User: How can a nanobody grip a largely helical surface where greasy side chains lie among glutamates and lysines? The target is a putative TetR family transcriptional regulator from Nitratireductor.

Target: MRTRDETLHKRRKSEILSAAAKCFAAKGVHQTSMQEICNTAAISAGALYRYFESKEAIIVALADEERAENAELIAHLATADDIVDGMCEAVPEIIAVLGNEQYGRLAIEIGAEATRNPAIAEVFGRNESELRGALVEAWSGDRNVAPSIRRSISKPQCS

Starting nanobody, numbered sequentially rather than by an antibody scheme: QVQLVETGGGSVQAGDSLTLSCAASERILGVRIIGWYRQVPGKEREPVAALDVRTDITNYADSVEGRFTISRDNAKNTMYLRMSSLKPEDTAVYYCAAFQGVLGIEIYDYWGQGTQVTVSS

A model of the two together, with the target as the first chain:
């Protein structure tokens, strides 16, 4: 019982986040109501409010998801023998994300809300700063590699 | 291109166990859900098991719950379906899948070509 209840709880949070992301991409954060999110997630308002008290709380949870996704990229690069090879392995998937129309619409709508809400701007700005800093450190790091590989790092290329 | 390749299928007797493996040709960043599906000829493909790789939440079809276990080995870019107490109605082509998603947005789904499992009575 307890294990099934915990699984249902985590599944519900993920379903709510997905539904909210769809709504925000379609009509923007400001124009989306909590009731519309409930309808899209197929849950009651009471159930939604047990997980998230507001749209802002939902957006903060989306920022937490982004932070975790960024950490996956950073870990991938940290475990690569060669930073260029690590980036080349990641590039096709990064391009798929950046080219996705729904993701692009979501990013635009969150960005628009951030101009009105400093708390939202702060959590997403922190994610961007952390990712940028980690990428700069990974790229600038002095790795013990063969001389030919060091020349490749100065002009990164993907096969 | 990332490719998923299933192995471990075959013919077994009712009550036997079998483990399916699905290897990815390279790591897929941003995969959130991995899963196994099956298809009986003349029927639609149906979900069997799924795993959310960040939360470790698993989901199973009612017909396999308690008998099947989905798992993964990140170091090998491989997911598994351990099938125990197999029944003739488990006979199907089994497909592995990996679902890339970002911020709740589905990006790509990757599918294997399938492996046959046949369970004799």

Advisor: It has to cover nonpolar surface without burying unpaired charges. All structures and outcomes here are model predictions, not experimental results. Each variant is made from and compared with the parent, the best design so far.

User: Binder Leu29, in CDR1, rests against target His76 and Ala90, and its backbone hydrogen-bonds to Glu93. Say we introduce Leu29Gln: gain, loss, or no real change in binding?

Advisor: A large predicted loss. No reliable bound arrangement emerges, so I can only infer that a polar amide suits this patch poorly.

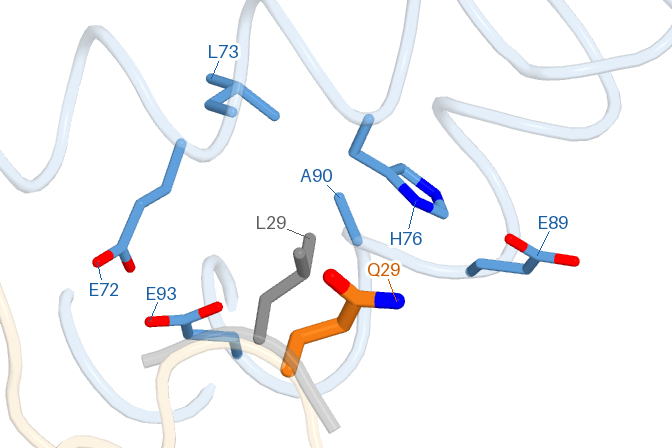
Leu29Gln near target His76, Ala90 and Glu93, with the old side chain gray, the new one orange and target residues blue. Dashes in these pictures mark polar contacts in a single prediction; only those that persist from model to model count as bonds in the text.

User: Binder Glu26 grazes target Glu89. In CDR3, Gln100 grazes target Glu93 and Ala96, while Ile105 meets target Ala21, Gln102, Tyr103 and Leu106. Which way does Glu26His/Gln100Leu/Ile105Leu shift affinity?

Advisor: Upward, by prediction, making this the parent. His26 has no lasting contact, Leu100 lies against target Glu93, and Leu105 adds target Lys22. Hydrogen bonds also appear from binder Ile107 and Tyr110 to target Asn100 and Glu93, respectively. Packing may improve overall, but no single replacement can take the credit.

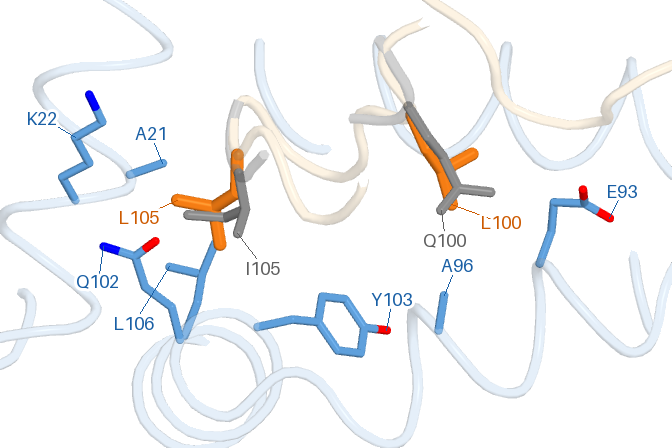
Ile105Leu and Gln100Leu with target Ala21, Lys22, Glu93 and Tyr103.

User: Arg54, in CDR2, forms a salt bridge with target Glu65 and touches Ala68. Leu105 reaches target Lys22, and Ile107, in CDR3, meets target Val97 and Asn100. Would Arg54Asn/Leu105Ile/Ile107Val be preferred over the parent?

Advisor: No, the parent is predicted to bind better. The salt bridge disappears, as do the contacts with target Ala21, Lys22 and Val97. Any of these losses could contribute.

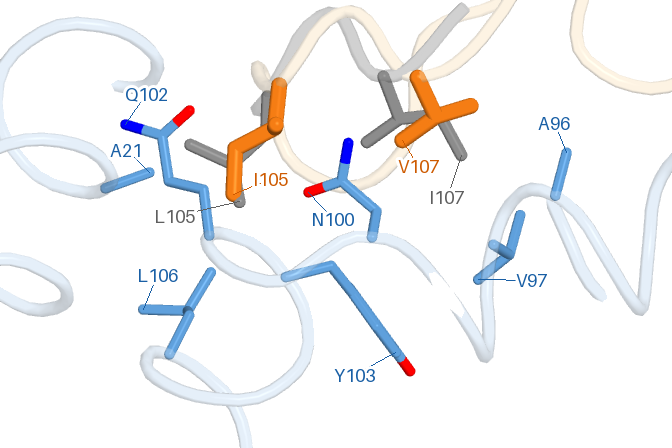
Leu105Ile and Ile107Val with target Ala21, Val97, Asn100 and Tyr103.

User: What does Ile107Val alone, beside target Val97 and Asn100, do to the interaction?

Advisor: It tightens the modelled interaction and joins the parent. Valine keeps both contacts and the backbone hydrogen bond to target Asn100, so the contacts don't explain the gain.

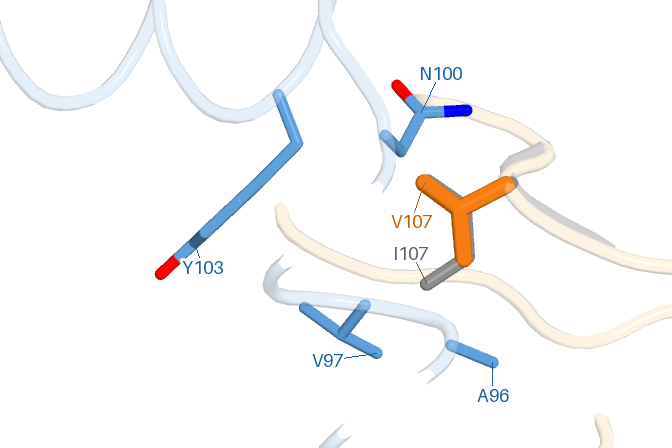
Ile107Val with target Val97 and Asn100.

User: Binder Leu100 leans on target Glu93. Is Leu100Arg a help, a hindrance, or neither?

Advisor: A predicted hindrance. Arginine gains a salt bridge and a hydrogen bond with that glutamate, but binder Ile28, Val102 and Val107 lose contact with target Glu93, Glu69 and Val97, respectively. The charge pair probably doesn't repay the disturbed packing.

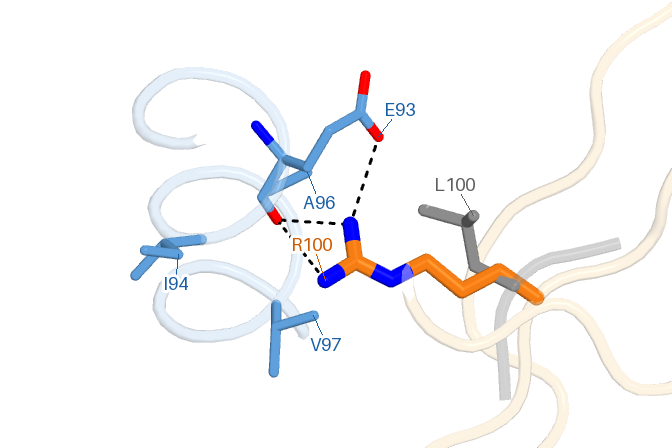
Leu100Arg with target Glu93 and Val97.

User: Say we make Arg54Tyr, where arginine pairs with target Glu65 and touches Ala68. Gain, loss, or no real change?

Advisor: A computed loss. Tyrosine only brushes target Glu65, Ala68 and Glu69, suggesting that this acidic stretch prefers a positive charge.

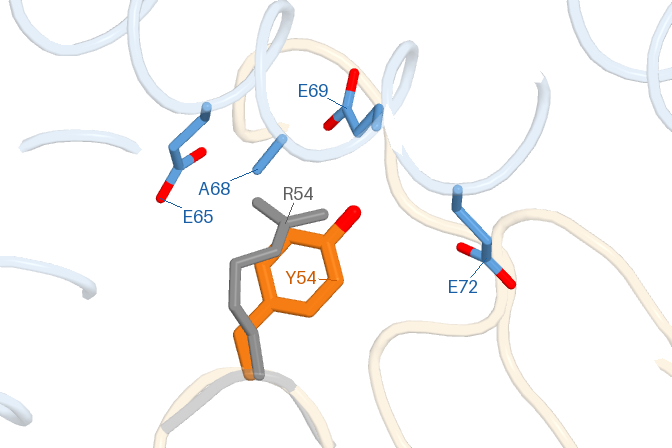
Arg54Tyr with target Glu65, Ala68 and Glu69.

User: Arg32, in CDR1, also pairs with target Glu65. Predict the direction in which Arg32Tyr moves affinity.

Advisor: Downward; affinity is expected to drop. Tyrosine finds no stable partner, and binder Val107 loses its backbone bond to target Asn100. The missing salt bridge is again a likely cause.

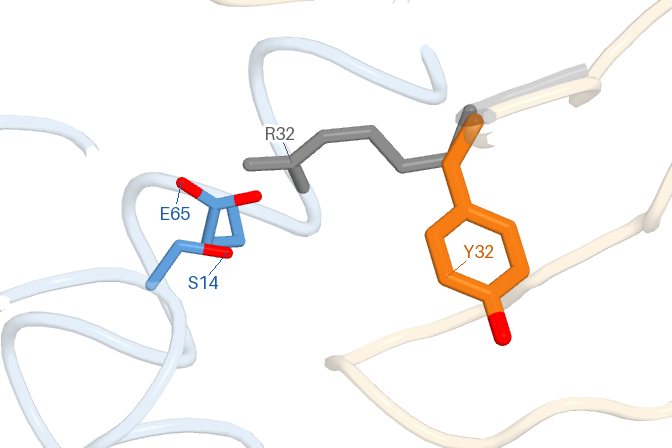
Arg32Tyr with target Ser14 and Glu65.

User: Thr55, in CDR2, just reaches target Lys10. Would Thr55Leu be preferred for engaging the target?

Advisor: Yes, it is predicted to bind better and becomes the parent. Leucine settles against that lysine, plausibly along its hydrocarbon stem, and binder Arg54 gains a salt bridge to target Glu69.

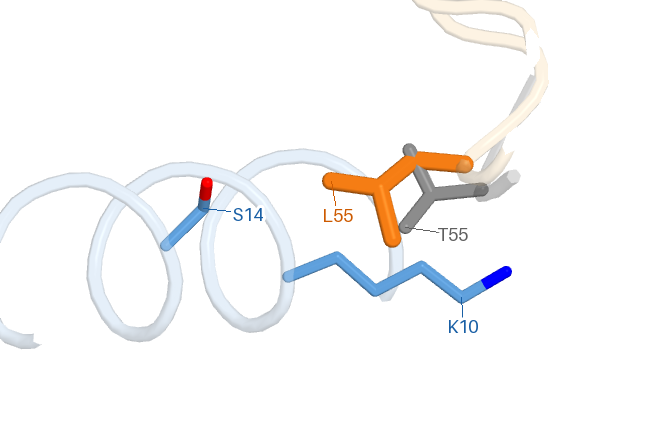
Thr55Leu with target Lys10 and Ser14.

User: Leu100 touches target Glu93, Gly104 bonds through its backbone to target Ser18, and Val107 meets target Val97 and Asn100. What does Leu100Arg/Gly104Phe/Val107Gly do to the interaction?

Advisor: It greatly loosens the predicted interaction, leaving no trustworthy placement. Crowding at binder position 104 or lost packing at 107 may compound the already unfavorable arginine.

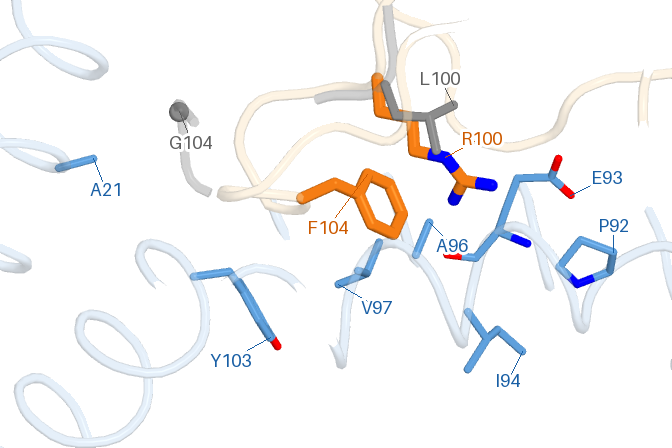
Gly104Phe and Leu100Arg, overlaid on the parent's pose, near target Ala21, Glu93 and Tyr103.

User: Arg27, in CDR1, forms a salt bridge with target Glu72. Your verdict on Arg27Lys: help, hindrance, or neither?

Advisor: Neither, really; predicted binding is similar, and the parent stays. Lysine holds no persistent contact, so that bridge seems to contribute little.

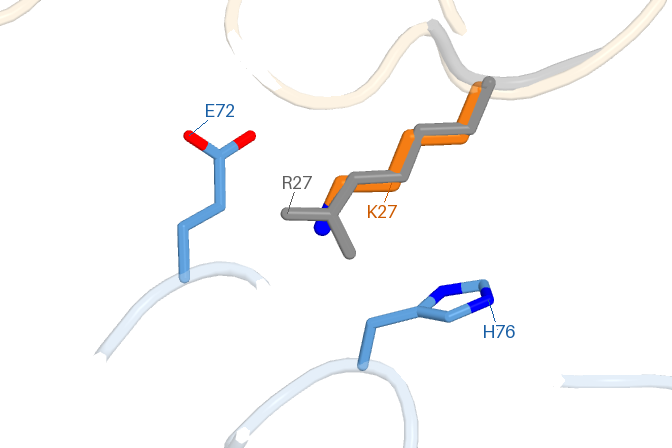
Arg27Lys with target Glu72 and His76.

User: Binder Leu55 lies against target Lys10. With Leu55Tyr, is there a gain, a loss, or no real change?

Advisor: A predicted loss. Tyrosine keeps that contact and adds a hydrogen bond to target Glu65, so the contacts leave the result unexplained.

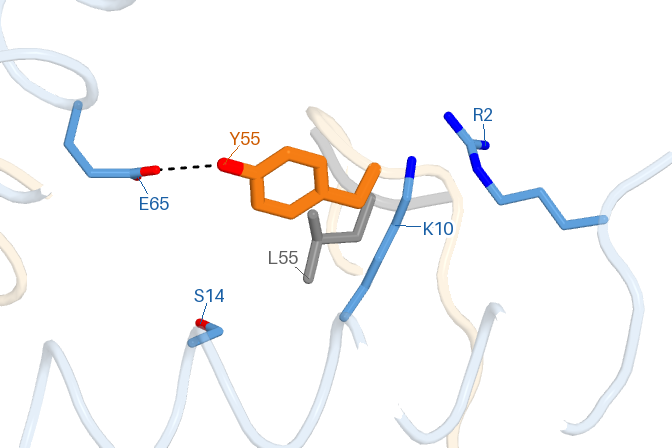
Leu55Tyr with target Lys10 and Glu65.

User: Binder Leu105 sits among target Ala21, Lys22, Gln102, Tyr103 and Leu106. Which way does Leu105Ile alone shift affinity?

Advisor: Downward, in the prediction. Isoleucine loses target Lys22 and Tyr103, and binder Val107 loses its backbone bond to target Asn100. Branching nearer the backbone probably fits this site less well.

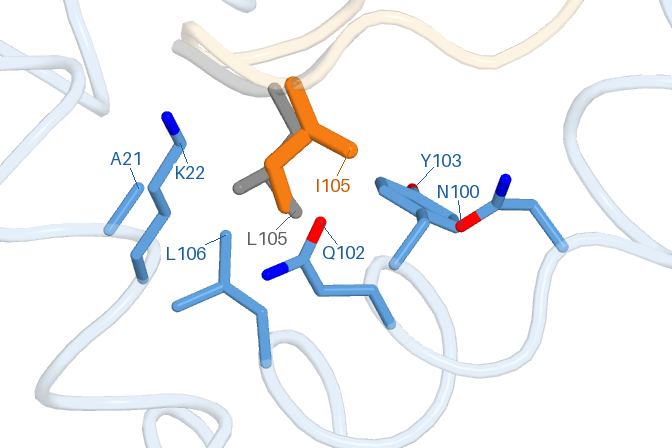
Leu105Ile with target Lys22, Asn100 and Tyr103.

User: In CDR1, Gly30 bonds through its backbone to target Glu72, and Ile34 has no regular contact. Val107 meets target Val97 and Asn100. Would Gly30Phe/Ile34Val/Val107Gly be preferred?

Advisor: No, the parent is expected to bind far better. Phe30 keeps the bond and adds target Glu69 and Val97, and Val34 stays uninvolved, but Gly107 only skims target Asn100. Binder Ile28 and Tyr110 also let go of target Glu93. Removing the valine side chain may matter, though it isn't tested alone.

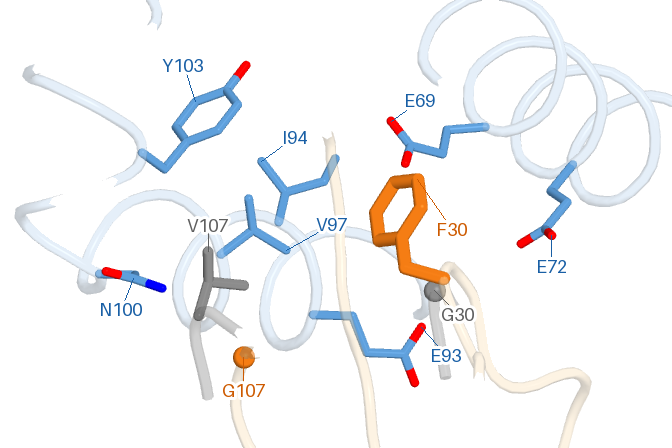
Gly30Phe and Val107Gly with target Glu69, Glu72, Val97 and Asn100.

User: What does Leu55Asp do, given that the leucine rests on target Lys10?

Advisor: It loosens the modelled interaction. Aspartate trades that packing for a backbone hydrogen bond to target Arg2. Binder Arg54 loses target Glu69, and binder Arg32 loses its hydrogen bond to target Ser14. A short, charged side chain probably covers the lysine poorly and may distract the arginines.

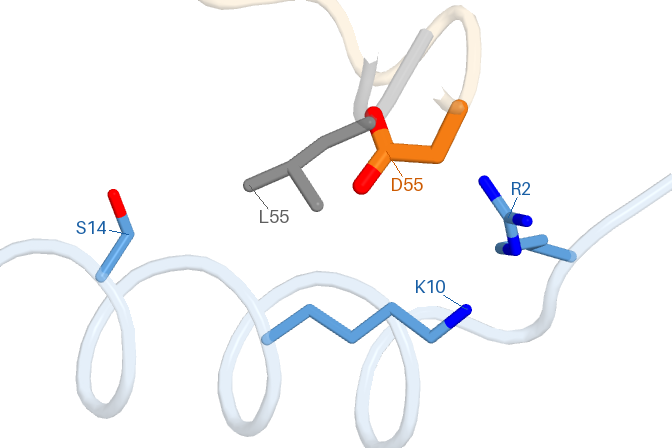
Leu55Asp with target Arg2, Lys10 and Ser14.

User: Gly30 bonds to target Glu72, and Thr58, in CDR2, grazes target Arg11. Leu103, in CDR3, nestles against target Leu62, Tyr103 and Leu106, with a backbone bond to Glu69. Is Gly30Asn/Thr58Ser/Leu103Phe a help, a hindrance, or neither?

Advisor: A major predicted hindrance. Phe103 adds target Glu66 and Phe124, but Asn30 loses the backbone bond, Ser58 has no steady partner, and binder Arg32 parts from target Glu65. The larger ring might displace neighboring loops, though the replacements' effects can't be separated.

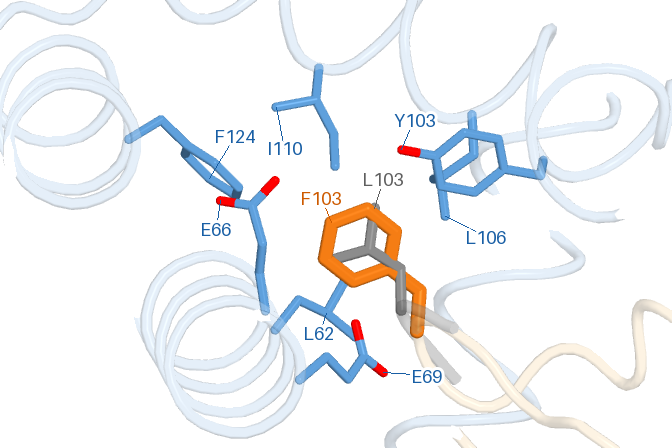
Leu103Phe with target Leu62, Glu66, Tyr103, Leu106 and Phe124.

User: In CDR3, Val102 touches target Glu69, Val97 and Tyr103, Leu103 occupies the patch around target Leu62, and Tyr110 hydrogen-bonds to target Glu93. Say we introduce Val102Leu/Leu103Pro/Tyr110Arg: gain, loss, or no real change?

Advisor: A large computed loss. Leu102 and Arg110 make only glancing contacts, and Pro103 leaves the patch for a backbone bond to target Ser18. Proline restricts the backbone and lacks an amide hydrogen, so it may reshape the loop, but the other replacements could share the blame.

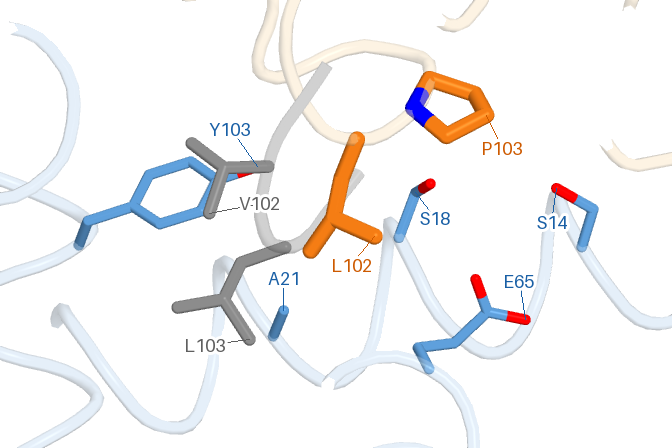
Leu103Pro and Val102Leu, with the parent overlaid on the new pose, near target Ser18, Ala21 and Glu65.

User: Which design comes out best overall?

Advisor: The one carrying Glu26His/Thr55Leu/Gln100Leu/Ile105Leu/Ile107Val. It is predicted to bind far better than the start, with moderate confidence in its interface.

Sequence: QVQLVETGGGSVQAGDSLTLSCAASHRILGVRIIGWYRQVPGKEREPVAALDVRLDITNYADSVEGRFTISRDNAKNTMYLRMSSLKPEDTAVYYCAAFLGVLGLEVYDYWGQGTQVTVSS

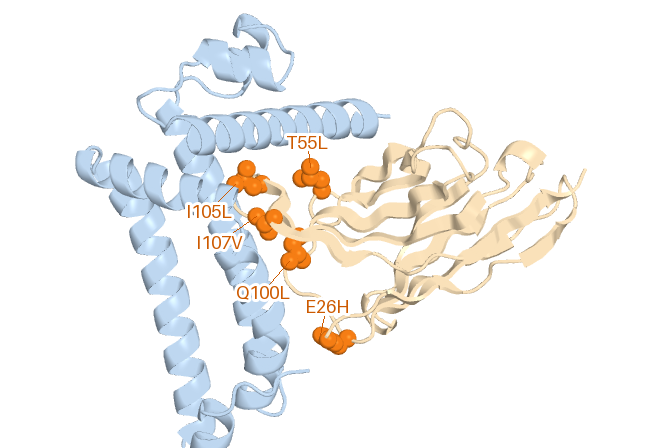
The final complex, with the target pale blue, the binder pale orange and side chains differing from the start as orange spheres.

User: What does this target want from a binder?

Advisor: The predictions favor aliphatic side chains in CDR3: Val102 and Leu103 around target Tyr103, leucine over isoleucine at binder position 105, and valine over isoleucine at 107. Backbone hydrogen bonds hold this loop to target Ser18, Glu69 and Asn100. Elsewhere, they favor binder Arg32 and Arg54 facing target Glu65, and leucines at binder positions 29, 55 and 100 against target His76, Lys10 and Glu93, respectively.

They disfavor tyrosine in place of either arginine, glutamine at binder position 29, tyrosine or aspartate at 55, and arginine at 100. Enlarging binder Gly30 or Gly104, replacing Leu103, or cutting Val107 to glycine also looks risky, though that evidence comes only from combined replacements. An added salt bridge or hydrogen bond does not ensure better predicted binding, especially when nearby packing is lost.